# Nanobody mutations against a Hydrogenimonas beta-lactamase

The target is a beta-lactamase from Hydrogenimonas: MEEKQYTLDEAIELYENEKYEESLKALKQHKKNAEAQYYLGMIYYEGFGVEKDIETAKYWFKRASRQGSLDGEYMLLCCEGNTTSCCKA

Starting nanobody, numbered sequentially along the chain: QVQLVETGGGLVQPGGSLRLSCTASGFFVSFYYMNWVRQAPGKGLEWLSSIRPRDGSTTYADSVKGRFTISRDNAKNTLYLQMNSLQPDDTAVYFCARSPGKTPTGEGDYWGQGTQVTVSS

In silico complex, binder last:
Amino acid sequence: MEEKQYTLDEAIELYENEKYEESLKALKQHKKNAEAQYYLGMIYYEGFGVEKDIETAKYWFKRASRQGSLDGEYMLLCCEGNTTSCCKA
Amino acid sequence: QVQLVETGGGLVQPGGSLRLSCTASGFFVSFYYMNWVRQAPGKGLEWLSSIRPRDGSTTYADSVKGRFTISRDNAKNTLYLQMNSLQPDDTAVYFCARSPGKTPTGEGDYWGQGTQVTVSS
Repeated sequence: MEEKQYTLDEAIELYENEKYEESLKALKQHKKNAEAQYYLGMIYYEGFGVEKDIETAKYWFKRASRQGSLDGEYMLLCCEGNTTSCCKA
Repeated sequence: QVQLVETGGGLVQPGGSLRLSCTASGFFVSFYYMNWVRQAPGKGLEWLSSIRPRDGSTTYADSVKGRFTISRDNAKNTLYLQMNSLQPDDTAVYFCARSPGKTPTGEGDYWGQGTQVTVSS
């Protein structure tokens, strides 16, 4: 058994338990799913278990947004510096 | 710049109630786990309650279940803790925290400065 297969729910649970390296691996098994794309974006946006990479985060949030993810759309706007979607400091 | 500011602490008699507020800036509270944690004098941190970002579901430590209620107002970007039936053992500094996962664990967390709650006759 070289590679464990994860459900989407398992991948998100790993993220929520801060098992980010394993969550990333699991989310990549669901690359076409909008919710998985949102979480992939969050991993790179915050740098969870990886180096922070805003361009990679934007890529994933944009894909989620194209599939109707409101959360992906809001996070994409945050990455582009549009503060109307994020609370001002 | 992520910022959390707690308000609403104070002195209250045993059996009384208080509502704490935590105003967030630099992020939306609806996208992150938001938590209440307290530190009694001379004690470590005690996690009290969390609200899950996507569905708003709540969890509570057994010590406060039934007495404390976490909530949020996404339009005001504010987290609340309603505290009822307060006892002297509830005396502590109360912090709100944003965490990347279900509970605050250190790295990746953001904390407010805390607000003092004192329950005394």

All structures and binding changes here are computed predictions, with no measurement to confirm them.

## G to Q at position 101

With G to Q at position 101, the binder is predicted to bind worse. This CDR3 glycine only grazes the target's E16, E18 and Y20. The glutamine design cannot be placed reliably, so a lack of room for the side chain is only a possible cause.

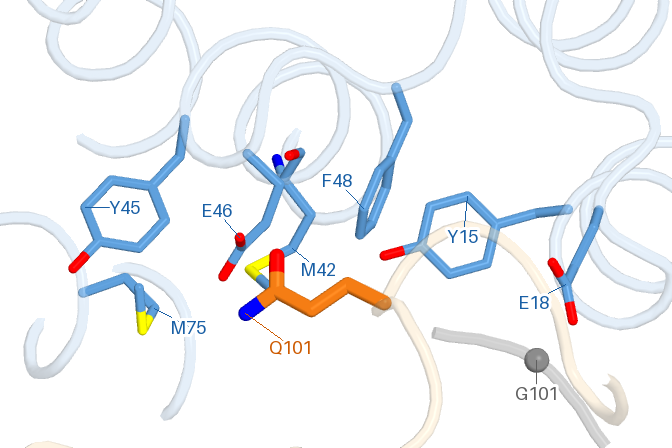
G to Q at position 101, overlaid on the earlier pose, with the old residue gray, the new one orange and target residues, including Y15, E18 and F48, blue. In every panel, a dashed line is a polar contact in that particular model; the text goes by what most predictions agree on, which may be fewer bonds.

## R to S at position 52

Judged against the best design so far, R to S at position 52 leaves the predicted hold neither firmer nor looser. This CDR2 position loses its salt bridge to the target's E16. The binder's R54 gains a hydrogen bond to the target's Y39, which may compensate. Arginine stays.

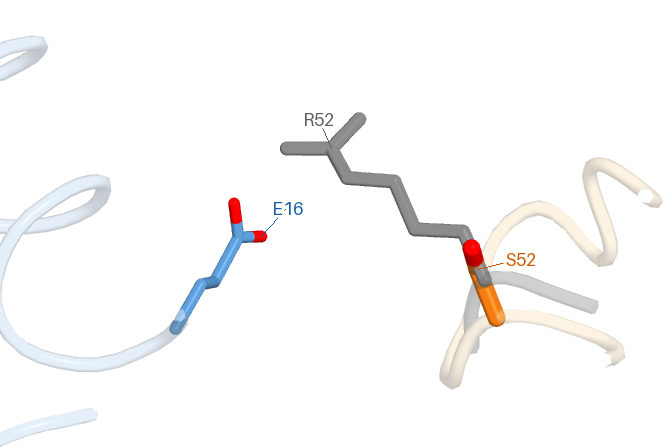
R to S at position 52, with the target's E16.

## Y to K at position 32

Y to K at position 32 impairs predicted binding. The CDR1 tyrosine rests against the target's M42 and E46 and hydrogen-bonds to E46. Lysine gives no dependable pose, which suggests that a positive charge cannot replace the ring and hydroxyl, even beside a glutamate.

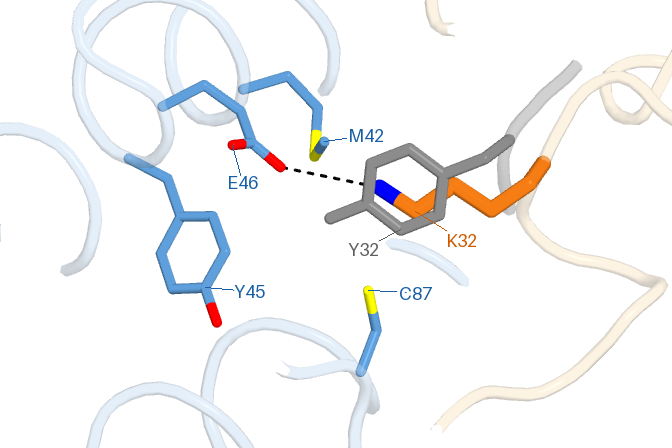
Y to K at position 32, with the target's M42, Y45 and E46.

## R to L at position 54

R to L at position 54 is neutral for predicted binding. This CDR2 position trades salt bridges with the target's E35 and D71 for packing against its Y38, Y39 and D71. The binder's F31 gains a backbone hydrogen bond to target Y38, and its Y33 meets target Y15, while its K102 loses a salt bridge to target E13. Gains and losses plausibly cancel, and arginine stays.

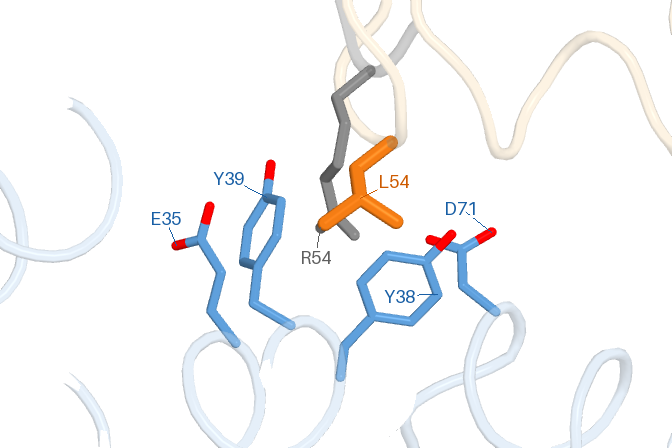
R to L at position 54, with the target's E35, Y38, Y39 and D71.

## F to Y at position 31

As for F to Y at position 31, the binder ends up with weaker predicted binding. The CDR1 phenylalanine lies against the target's D71, Y74 and M75. An added hydroxyl may be costly to bury there, though the tyrosine design's placement is uncertain.

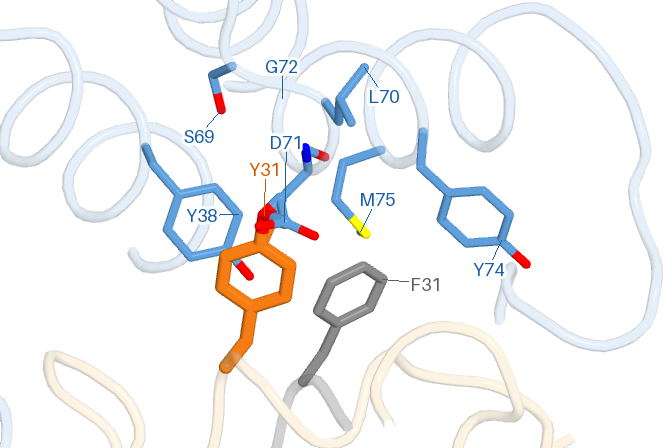
F to Y at position 31, with target residues including D71, Y74 and M75.

## P to Y at position 100

Compared with the best design so far, P to Y at position 100 gives about the same predicted hold. The CDR3 proline sits against the target's E18 and F48. The tyrosine design has no trustworthy pose, so contacts cannot explain the tie. Proline stays.

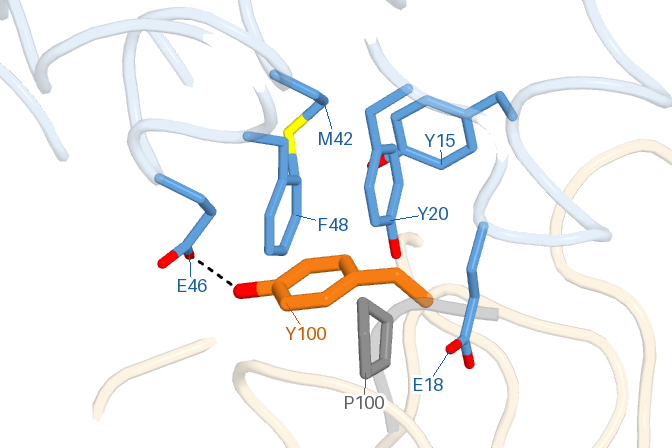
P to Y at position 100, with target residues including E18 and F48.

## R to N at position 54

R to N at position 54 is expected to impair binding. Asparagine has neither arginine's charge for the target's E35 and D71 nor leucine's nonpolar surface. That may explain the loss, although its own contacts are unresolved.

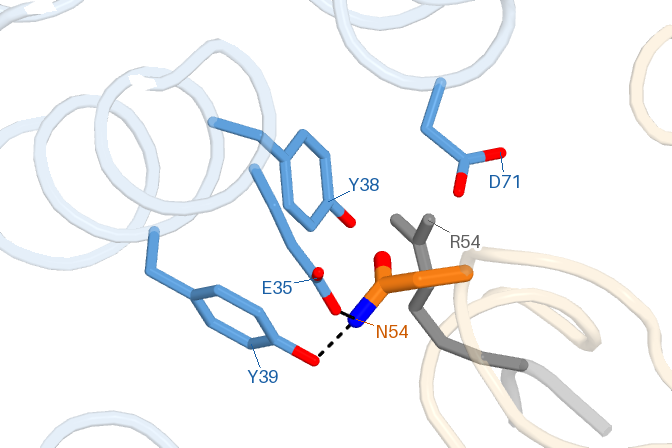
R to N at position 54, with the target's E35, Y38, Y39 and D71.

## Y to L at position 33

Y to L at position 33 is unfavorable for computed binding. The CDR1 tyrosine leans on the target's E16, and a branched leucine may cover that side chain less well than a flat ring. No reliable pose is available to check this.

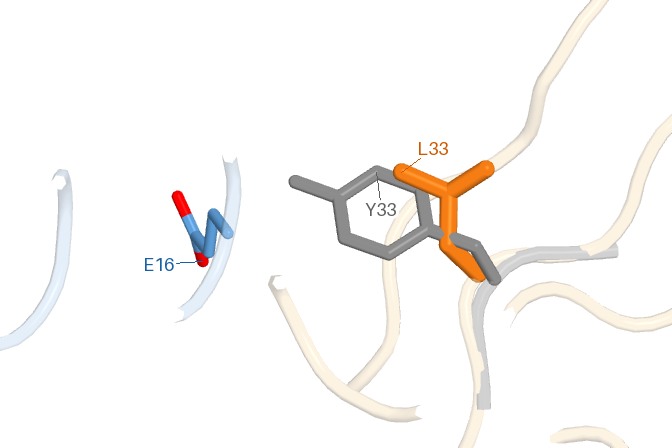
Y to L at position 33, overlaid on the earlier pose, with the target's E16.

## G to H at position 108

With G to H at position 108, the binder is predicted to bind better. The CDR3 glycine makes no lasting target contact, whereas histidine settles against the target's F48. Adding a ring beside this aromatic loop residue probably enlarges the interface. The mutation is carried forward.

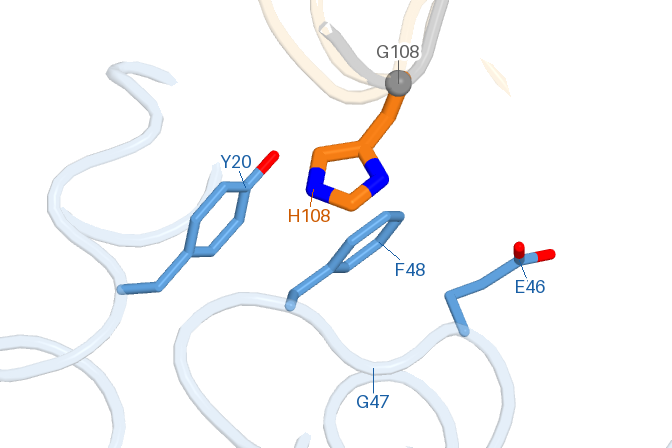
G to H at position 108, with the target's Y20, E46, G47 and F48.

## R to N at position 54, with H108

Judged against the best design so far, R to N at position 54 makes the predicted hold far looser. In the H108 design, arginine forms salt bridges with the target's D9 and E35 and touches its I12. Short, neutral asparagine presumably cannot replace these links, and its design has no settled pose.

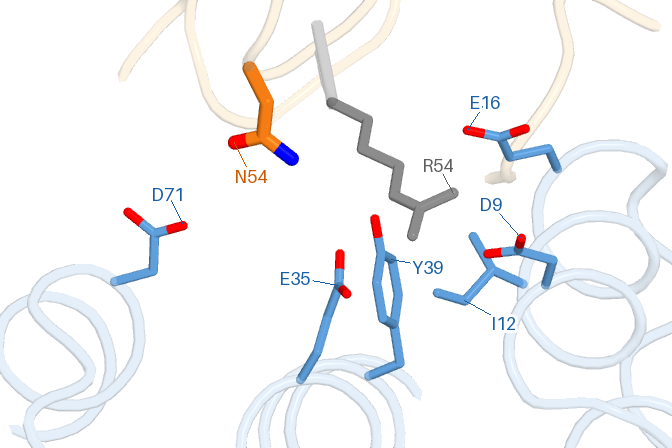
R to N at position 54, overlaid on the earlier pose, with target residues including D9, I12 and E35.

## P to W at position 100

P to W at position 100 severely impairs predicted binding. Compact proline fits against the target's E18 and F48, while the tryptophan design cannot be positioned with confidence. Tryptophan may be too large, but tyrosine's tie in the starting background argues against a simple size rule.

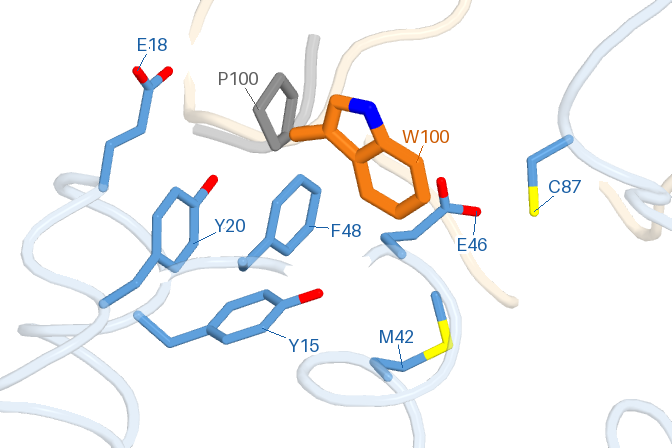
P to W at position 100, with target residues including E18 and F48.

## S to L at position 30

S to L at position 30 is favorable for predicted binding. Neither residue at this CDR1 position steadily touches the target, so the effect may be indirect. The binder's R54 leaves the target's D9 and I12, packs against its Y38 and D71, and hydrogen-bonds to its Y39. Leucine is carried forward alongside H108.

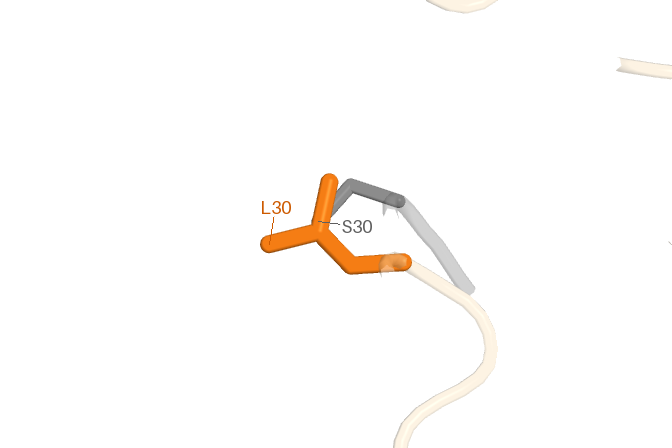
S to L at position 30, with no target residue close enough to draw.

## R to K at position 54

As for R to K at position 54, predicted binding ends up far worse. Arginine now bridges the target's E35 and D71, lies against its Y38 and hydrogen-bonds to its Y39. Lysine keeps the charge but yields no reliable pose, suggesting that this network needs arginine's broad, flat group of hydrogen-bond donors.

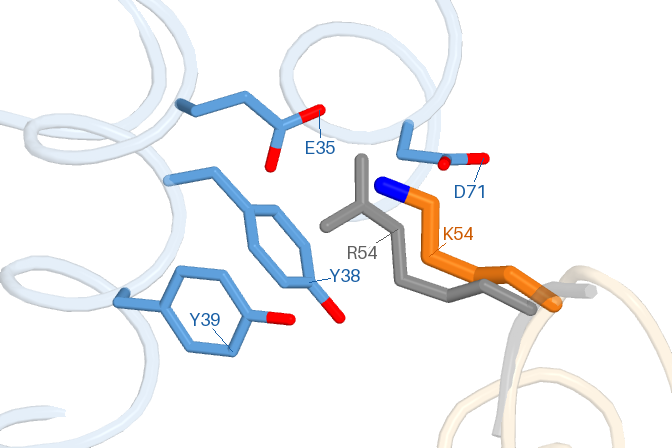
R to K at position 54, overlaid on the earlier pose, with the target's E35, Y38, Y39 and D71.

## R to N at position 52

Relative to the best design so far, R to N at position 52 gives a much looser predicted hold. Arginine pairs with the target's E16, and asparagine's contacts cannot be assigned. Serine loses that salt bridge harmlessly in the starting design, so either asparagine itself or the changed background probably matters.

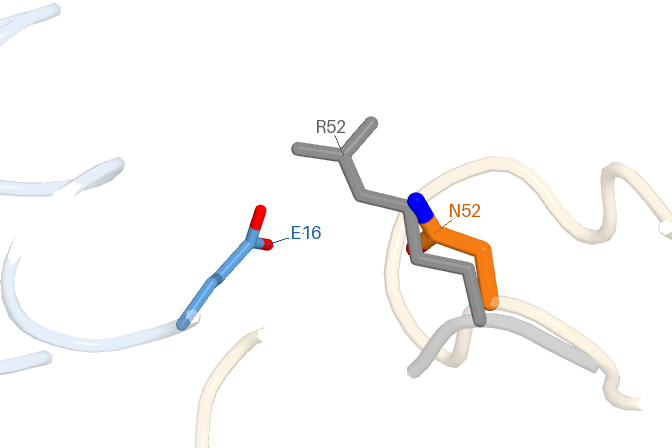
R to N at position 52, overlaid on the earlier pose, with the target's E16.

## Y to L at position 33, with L30 and H108

Y to L at position 33 sharply impairs modelled binding. Tyrosine still rests on the target's E16, and leucine again leaves the pose uncertain. A loss in both backgrounds supports a preference for tyrosine here.

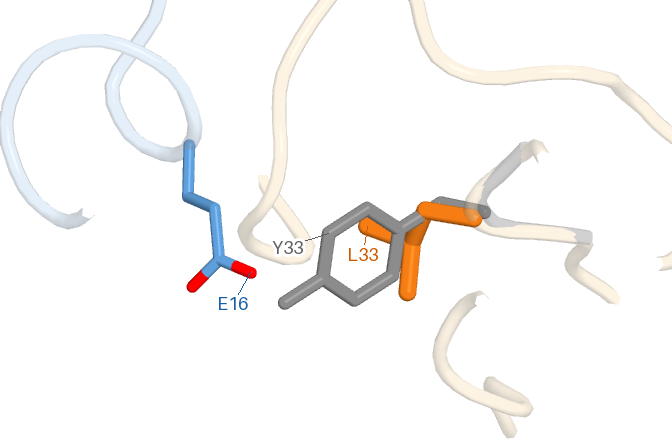
Y to L at position 33, overlaid on the earlier pose, with the target's E16.

## T to S at position 105

T to S at position 105 is neutral for predicted binding. Both residues hydrogen-bond from CDR3 to the target's E18, so threonine's methyl group appears to add little. Threonine stays.

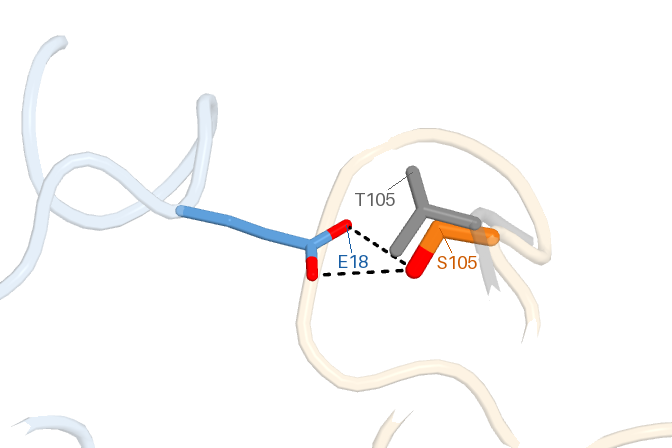
T to S at position 105, with the target's E18.

## P to L at position 104

With P to L at position 104, the binder is expected to bind better. Neither residue keeps a target contact, so contacts do not explain the gain. Releasing proline's backbone constraint might help CDR3 settle. Leucine is kept.

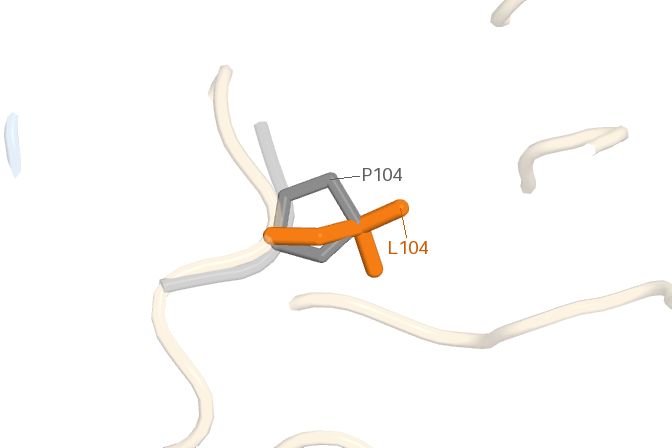
P to L at position 104, with no target residue close enough to draw.

## L30, L104 and H108 together

The best design overall combines S to L at position 30, P to L at position 104 and G to H at position 108. It is predicted to bind far better than the start, and its interface is modelled with confidence.

Final sequence: QVQLVETGGGLVQPGGSLRLSCTASGFFVLFYYMNWVRQAPGKGLEWLSSIRPRDGSTTYADSVKGRFTISRDNAKNTLYLQMNSLQPDDTAVYFCARSPGKTLTGEHDYWGQGTQVTVSS

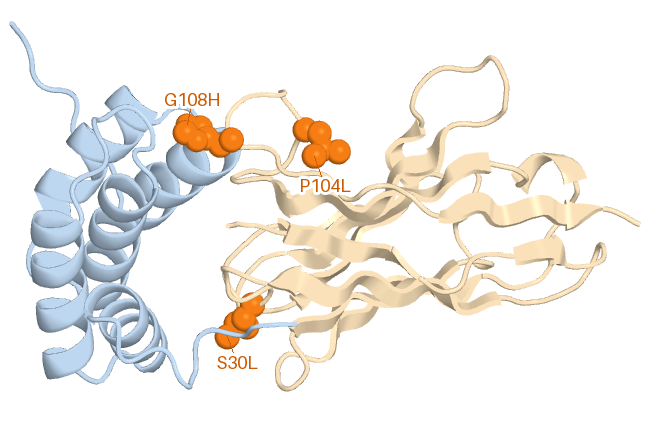
The whole final complex, with the target pale blue, the binder pale orange and the mutated side chains as orange spheres.

## What the predictions favor

The predictions favor a binder that meets this target's acidic residues with positive charges and its nonpolar patches with rings. The binder's R52, R98 and K102 pair with the target's E16, E46 and E13, respectively, and its R54 spans the target's E35 and D71. Serine at 52 and leucine at 54 are tolerated in the starting design, without improving it.

In CDR1, aromatic side chains carry the packing. F28 meets the target's C78, C86 and C87, while F31 meets its Y38, D71, Y74 and M75. The binder's Y32 and Y33 each combine packing with a hydrogen bond, to the target's E46 and E16, respectively.

In CDR3, P100 and H108 share the target's F48, and either threonine or serine at 105 reaches its E18. Leucine is favored at binder positions 30 and 104 despite making no steady contact.

On the binder, the predictions argue against tyrosine at 31, lysine at 32, leucine at 33, asparagine at 52, asparagine or lysine at 54, tryptophan at 100 and glutamine at 101.